The target was a PqqD family protein from Bacteroidota.

Target sequence: MNNMKNFTISNKGVAFENFIDEIVVVNLPIGYYYSLKGSARALFLHIVNGSNREILSKFIVSNFEVTMEDAVSAAEDFITKLDGHNLLVETMNVEDIIPNEMIERTPFDIPTIEIYDDMKELLSLDPIHDVDSVQGWPLKK

Starting nanobody (VHH) binder, numbered sequentially along the chain: DVQLQESGGGLVQAGGSLRLSCAASGSIDSFFVIGWWRQAPGKEREFVARILLGRLTGLADSVKGRFTISIDSAENTLALQMNRLKPEDTAVYYCFALRGSQYWGQGTQVTVSS

The predicted pose of the binder on its target:
Amino acid sequence: MNNMKNFTISNKGVAFENFIDEIVVVNLPIGYYYSLKGSARALFLHIVNGSNREILSKFIVSNFEVTMEDAVSAAEDFITKLDGHNLLVETMNVEDIIPNEMIERTPFDIPTIEIYDDMKELLSLDPIHDVDSVQGWPLKK
Amino acid sequence: DVQLQESGGGLVQAGGSLRLSCAASGSIDSFFVIGWWRQAPGKEREFVARILLGRLTGLADSVKGRFTISIDSAENTLALQMNRLKPEDTAVYYCFALRGSQYWGQGTQVTVSS
């Protein structure tokens, strides 16, 4: 468990893009990519601007129909998952959540991160080696 | 499903240029990988260039400095600008896209004469 107090999404070999239905994150050094949808997508976008455990929990309660107790648990689990993949770095730039009653809270799904390692060749910029997938990416059915 | 259609292939003298285009049936900006592979007679299909996340370009060492890959969002096309062509660039060039599944075009022939 890291002791990082304030964090944001790493920019060291990590990139992401916000697509219509999901955020796709790539970890170029290890060749993994990740899909984040629903609440996970919202939490990730919030973290891009800098966050911490307390602020993320407030963000969740402010935007989703969930108790603070469940928000704290979900925040911790989500942070732990991102940190376990080296997707977080320390930052000094965080802003507290200002309550806004105008925000319509939506149903809360448990934040999940889908993890994929089947495109390492394309992600590493080394397209010559795809020896671990046995069929290789050029093969069609 | 996604359909990809290449165009712009042809015969060109060594040192010349060609521009390949790939039209997609879905939004070109929706693929986390889109790019070009090629296959010369008797050889395995090999990577040429790709765009990751709509913005991160990568090229094979054999084409760096000569080829440029780009997306034209207004025309919904992927382009490959090929300059200073060599006979070794002779191949069928395939457009490739990845979004959950892999999608391949039918290919366009590029022939570089010495």
């Amino acid at each position: 468990m890291n002791n990082m107090k304030n964090f944001t999404i790493s920019n060291k070999g990590v990139a992401f893009e916000n697509f219509i239905d999901e955020i796709v994150v790539v970890n170029l050094p290890i060749g993994y990519y990740y899909s984040l949808k629903g609440s996970a997508r919202a939490l990730f976008l919030h973290i891009v601007n800098g966050s911490n455990r307390e602020i993320l929990s407030k963000f969740i309660v402010s935007n989703f129909e969930v108790t603070m107790e469940d928000a704290v648990s979900a925040a911790e689990d989500f942070i732990t998952k991102l940190d376990g993949h080296n997707l977080l770095v320390e930052t000094m730039n965080v802003e507290d959540i200002i309550p806004n009653e105008m925000i319509e809270r939506t149903p809360f799904d448990i934040p999940t991160i889908e993890i994929y390692d089947d495109m390492k060749e394309l992600l590493s910029l080394d397209p010559i080696h795809d020896v671990d997938s046995v069929q290789g990416w050029p093969l069609k059915k | 499903d996604v359909q990809l259609q290449e165009s712009g292939g042809g015969l060109v003298q060594a040192g010349g240029s060609l521009r390949l285009s790939c039209a997609a049936s879905g939004s070109i900006d929706s693929f986390f990988v889109i790019g070009w592979w090629r296959q010369a007679p008797g050889k395995e299909r090999e990577f040429v260039a790709r765009i990751l996340l709509g913005r991160l370009t990568g090229l094979a060492d054999s084409v760096k400095g000569r080829f440029t890959i780009s997306i034209d969002s207004a025309e919904n096309t992927l382009a490959l600008q090929m300059n200073r062509l060599k006979p070794e660039d002779t191949a069928v060039y395939y457009c490739f896209a990845l979004r959950g599944s892999q999608y391949w075009g039918q290919g366009t022939q590029v022939t570089v004469s010495s």

Nothing was tested at the bench, and all structures and effects on binding are computed predictions.

## Variant 1: D29L

With D29L, predicted affinity held at about the level of the starting design. Binder D29, in CDR1, only grazed target F19, and leucine did the same, although the pose shifted. Trading a charge for a hydrophobic side chain created no real packing, and the start remained the incumbent.

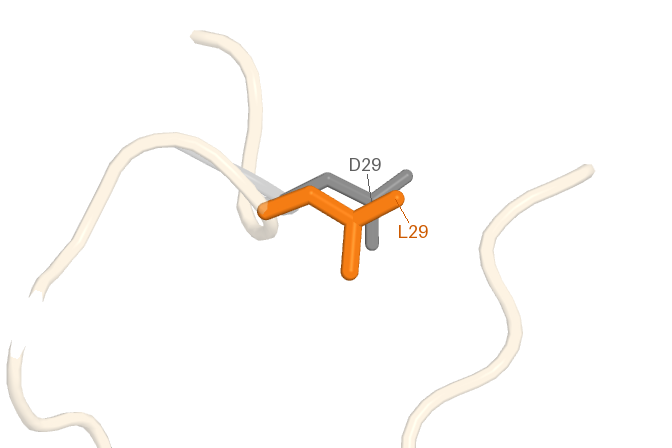
D29L is shown with the old binder laid onto the new pose, the old side chain gray and the new orange; target residues, blue in the close-ups, are too distant to appear here. Each close-up shows one of several predicted models, with close polar atoms joined by dashes; the text follows the consensus of the predictions, so the two can differ.

## Variant 2: D29N

Were the binder to take on D29N, the model indicated, binding would hardly change. The neutral amide also just brushed target F19, while the pose shifted and binder F96 gained contact with target M119. Position 29 seemed too peripheral for its charge to matter, and the edit was dropped.

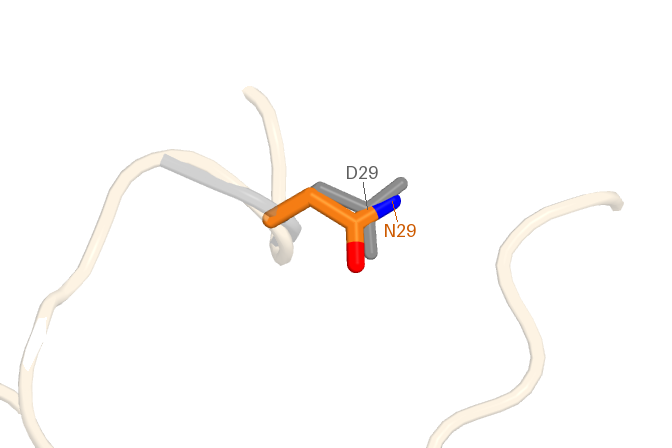
D29N is shown with the old binder laid onto the new pose and no target residue near enough to draw.

## Variant 3: T57I

Set against the incumbent, T57I was predicted to be roughly equivalent. Binder T57, in CDR2, had no stable partner, and isoleucine reached only the edge of target P127. The pose shifted and binder F96 again met target M119, but the incumbent stood.

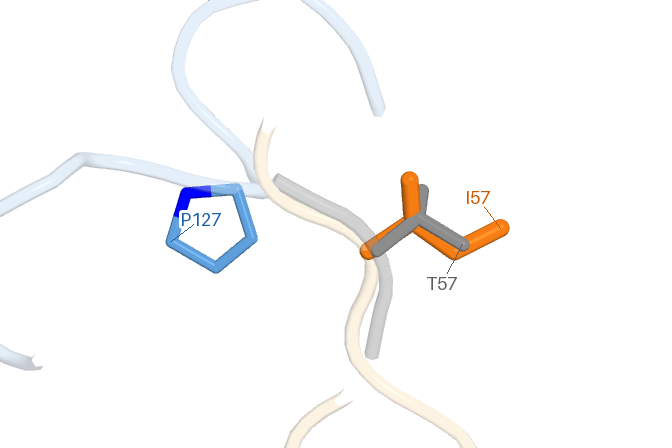
T57I is shown beside target P127, with the old binder laid onto the new pose.

## Variant 4: L56H

Swapping in L56H left a far weaker predicted binder. Binder L56, in CDR2, had only skimmed target A15, yet with histidine the complex could not be modelled reliably. So faint a contact did not explain the loss, and leucine was kept.

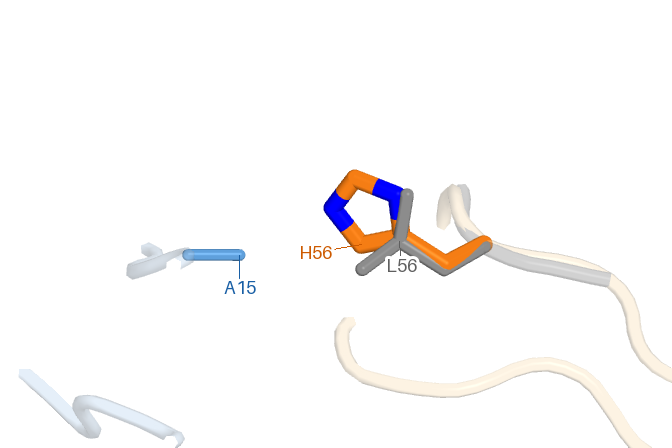
L56H is shown near target A15, with the variant laid onto the earlier design's pose.

## Variant 5: L56V

The L56V variant lost much of its predicted affinity and was set aside. No trustworthy pose emerged, even though valine preserved the aliphatic character of the residue near target A15. Hydrophobicity alone was apparently insufficient, and leucine's particular shape may have supported the loop.

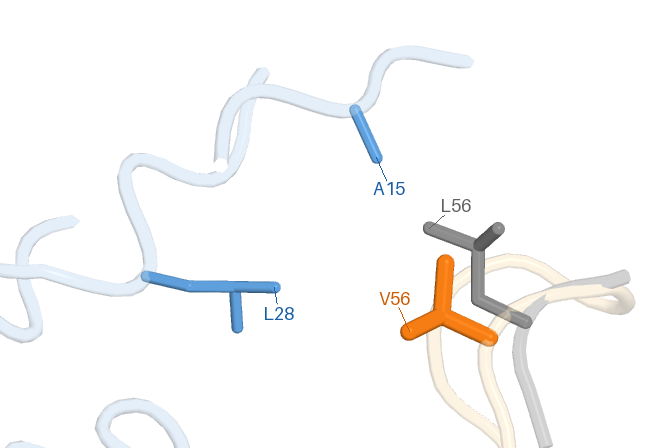
L56V is shown with target A15 and L28.

## Variant 6: G58V

Given G58V, the binder was expected to bind far worse. Binder G58, in CDR2, lay in marginal contact with target L125, and valine left the binding mode uncertain. A branched side chain may have crowded the site or strained the backbone, so glycine stayed.

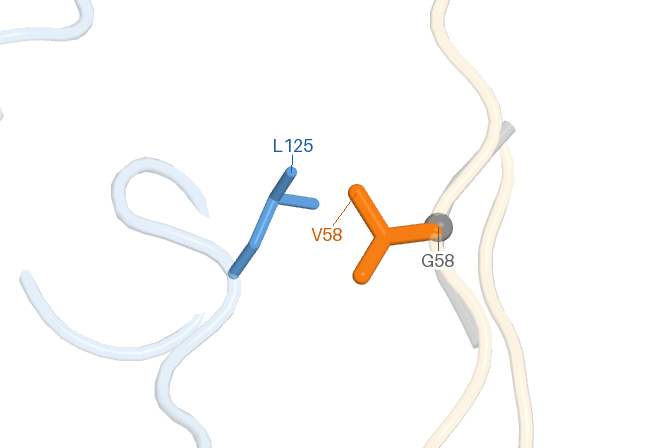
G58V is shown near target L125, with the variant laid onto the earlier design's pose.

## Variant 7: L98H

As a result of L98H, predicted affinity increased. Binder L98, in CDR3, had rested against target M119; histidine kept that contact and added a hydrogen bond to target Y33. Its ring, able both to pack and to hydrogen-bond, plausibly suited this partly polar site. The pose shifted, with binder F32 moving from target F19 to V26 and binder F96 meeting target M119. This variant became the incumbent.

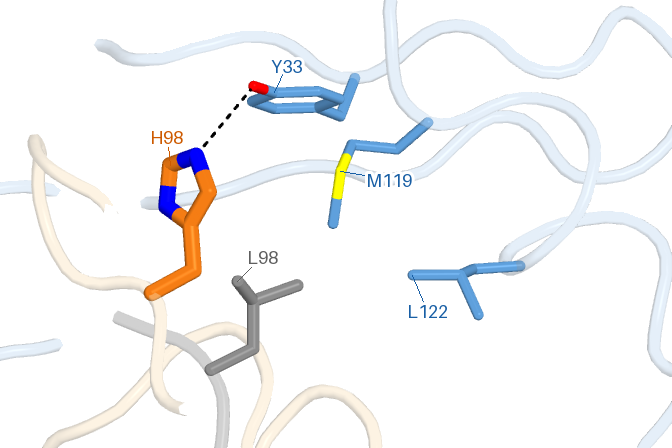
L98H is shown with target Y33, M119 and L122.

## Variant 8: G100Y

Adding G100Y brought a large improvement in modelled binding. Binder G100, in CDR3, had made no lasting contact, whereas tyrosine lay against target E22, Y33 and Y116 and hydrogen-bonded to target E22 and S35. An aromatic ring with a polar tip appeared to match this patch of tyrosines and hydrogen-bonding groups.

Nearby, binder R99 formed a salt bridge with target E22, and binder H98 met target D118. Binder F32 returned from target V26 to F19, and binder F96 lost target M119. The new incumbent carried both L98H and G100Y.

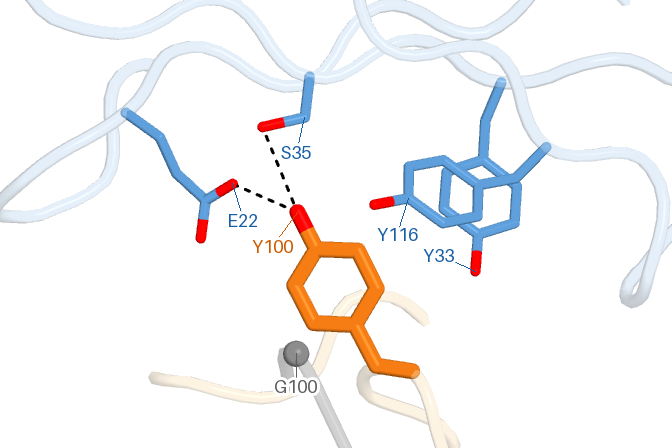
G100Y is shown with target E22, Y33, S35 and Y116.

## Variant 9: D29L

Tried on this incumbent, D29L came out about equal in predicted binding. Like aspartate, leucine made only glancing contact with target F19. The position still appeared to contribute little, and the edit was not retained.

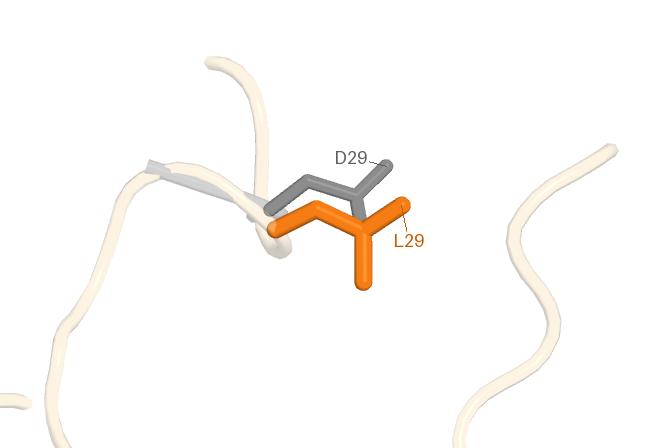
D29L is shown with no target residue close enough to draw.

## Variant 10: L56R

Swapping in L56R gave a weaker predicted binder, and the incumbent stood. Leucine had lightly brushed target A15 and V134, while arginine pressed against target A15 and W137. Closer contact thus did not account for the outcome. Together with the histidine and valine variants, this suggested a need for leucine's shape and apolar character, perhaps within CDR2 itself.

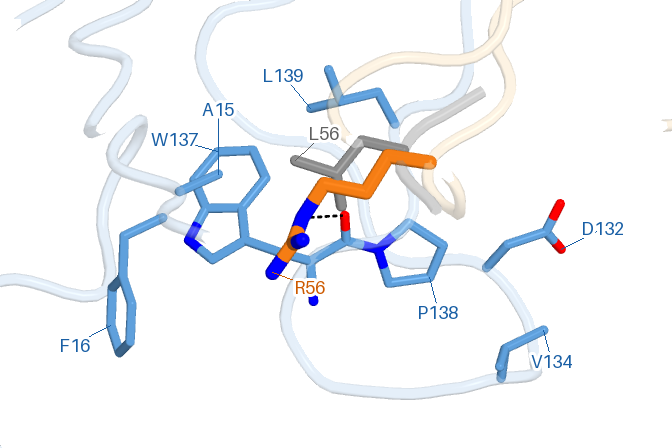
L56R is shown with target A15, F16, D132, V134, W137, P138 and L139.

## Variant 11: T57I

The T57I variant of the new incumbent roughly kept its predicted affinity. Threonine had grazed target D126, and isoleucine found no consistent partner. That slight contact seemed dispensable, but the edit offered no advantage and was dropped.

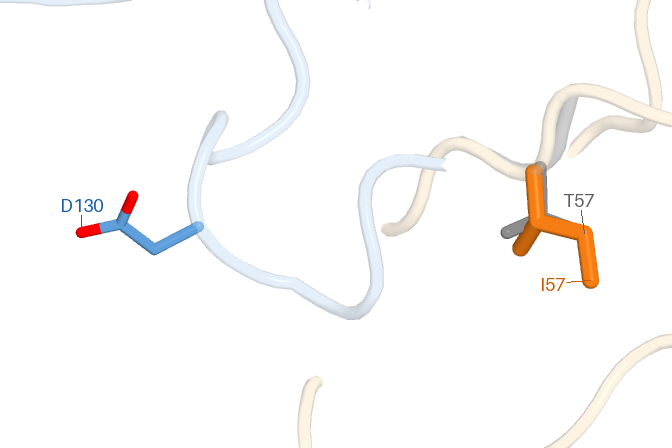
T57I is shown with target D130.

## Variant 12: G58A

Given G58A, the binder was expected to bind much as before. Glycine had skimmed target D126, and alanine skimmed target L125 as well. Binder R99 gained a salt bridge with target D21, while framework W37 of the binder lost target L122. A methyl group apparently fitted where valine had not, although the two were tried on different incumbents. Glycine was retained.

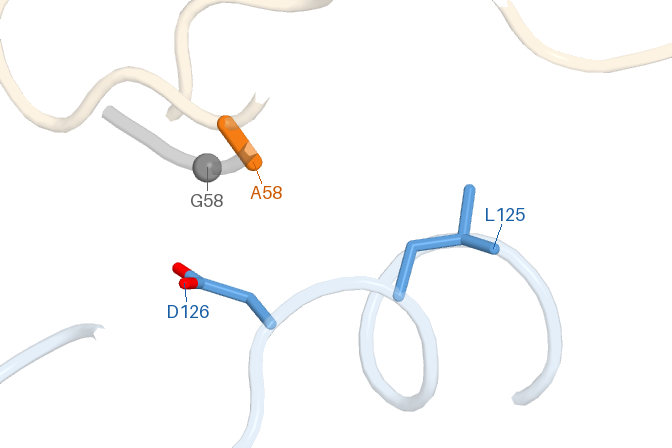
G58A is shown with target L125 and D126.

## Variant 13: Y100E

As a result of Y100E, predicted affinity fell sharply. Glutamate held none of tyrosine's contacts with target E22, S35, Y33 and Y116, probably because it lacked the ring and brought a negative charge toward E22. The salt bridge from binder R99 to target E22 also disappeared, as did the contacts of binder V33 with target M119 and binder H98 with target D118. New links from binder R50 to target D130 and binder F96 to target M119 did not compensate, and the incumbent stood.

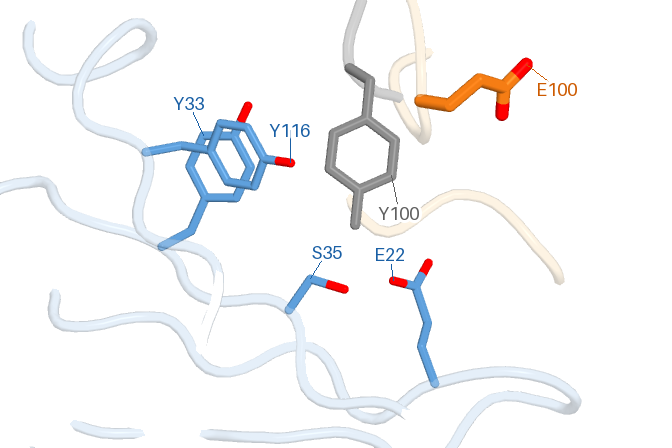
Y100E is shown with target E22, Y33, S35 and Y116.

## Variant 14: L59I

Were the binder to take on L59I, the model indicated, binding would stay about the same. The backbone of binder L59, in CDR2, had hydrogen-bonded to target D126, whereas isoleucine merely brushed target P127. A new salt bridge from binder R50 to target D126 and contact between binder H98 and target L122 may have offset that loss. The edit was not carried forward.

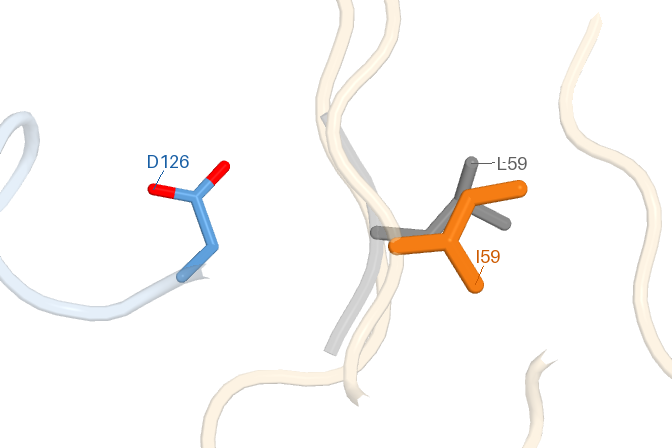
L59I is shown with target D126.

## Variant 15: Y100D

Set against the incumbent, Y100D was predicted to be far worse. Aspartate, like glutamate, kept none of tyrosine's packing or hydrogen bonds, again suggesting that an acid was ill suited to the patch around target E22. Target L122 exchanged binder W37 and F96 for binder F47 and R50. Binder F96 gained target M119, and binder H98 lost target D118. Tyrosine stayed.

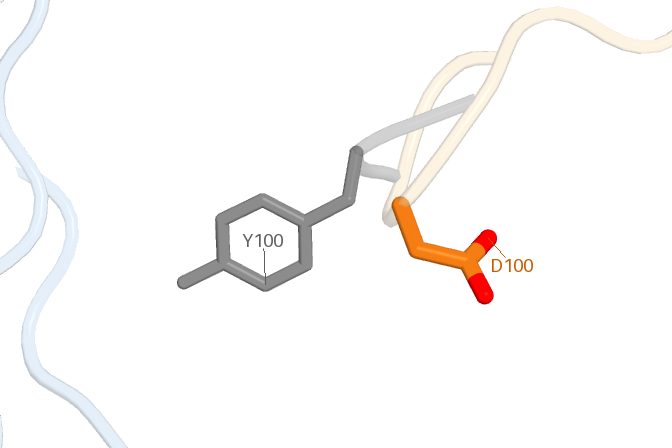
Y100D is shown with the old binder laid onto the new pose and no target residue near enough to draw.

## Final design and target preferences

The best design combined L98H and G100Y. It was predicted to bind far better than the start, with a confidently modelled interface.

Final sequence: DVQLQESGGGLVQAGGSLRLSCAASGSIDSFFVIGWWRQAPGKEREFVARILLGRLTGLADSVKGRFTISIDSAENTLALQMNRLKPEDTAVYYCFAHRYSQYWGQGTQVTVSS

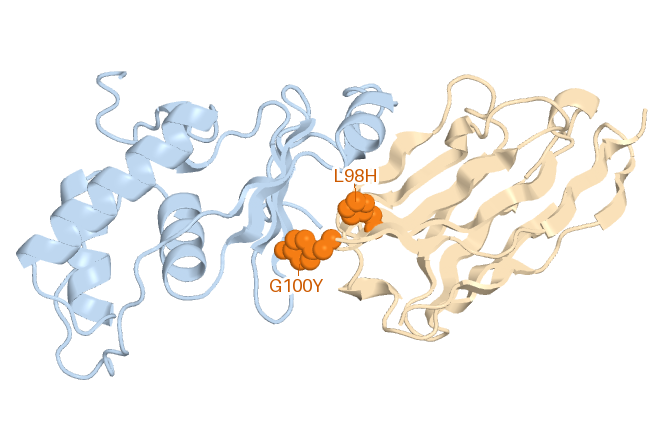
The final complex is shown with the target pale blue, the binder pale orange and the side chains that differ from the start as orange spheres.

The predictions favored a CDR3 that combined packing with hydrogen bonding. At binder position 100, tyrosine suited target E22, Y33, S35 and Y116. At binder position 98, histidine lay against target M119 and, in the final model, hydrogen-bonded to target Y33 and D118. Between them, binder R99 paired with target E22.

Much of the remaining interface was hydrophobic, though its requirements were not probed by edits. Binder F32, L52 and L53 covered the surface around target F19, V24 and V26, with L52 also reaching target L123. Binder W37, F47 and F96 met the helical target residues L122 and L125.

The predictions also favored keeping leucine at binder position 56 and glycine or alanine at 58, despite their sparse contacts, while the edits tried at 29, 57 and 59 made little difference. They argued against histidine, valine or arginine at 56, valine at 58, and an acidic side chain at 100.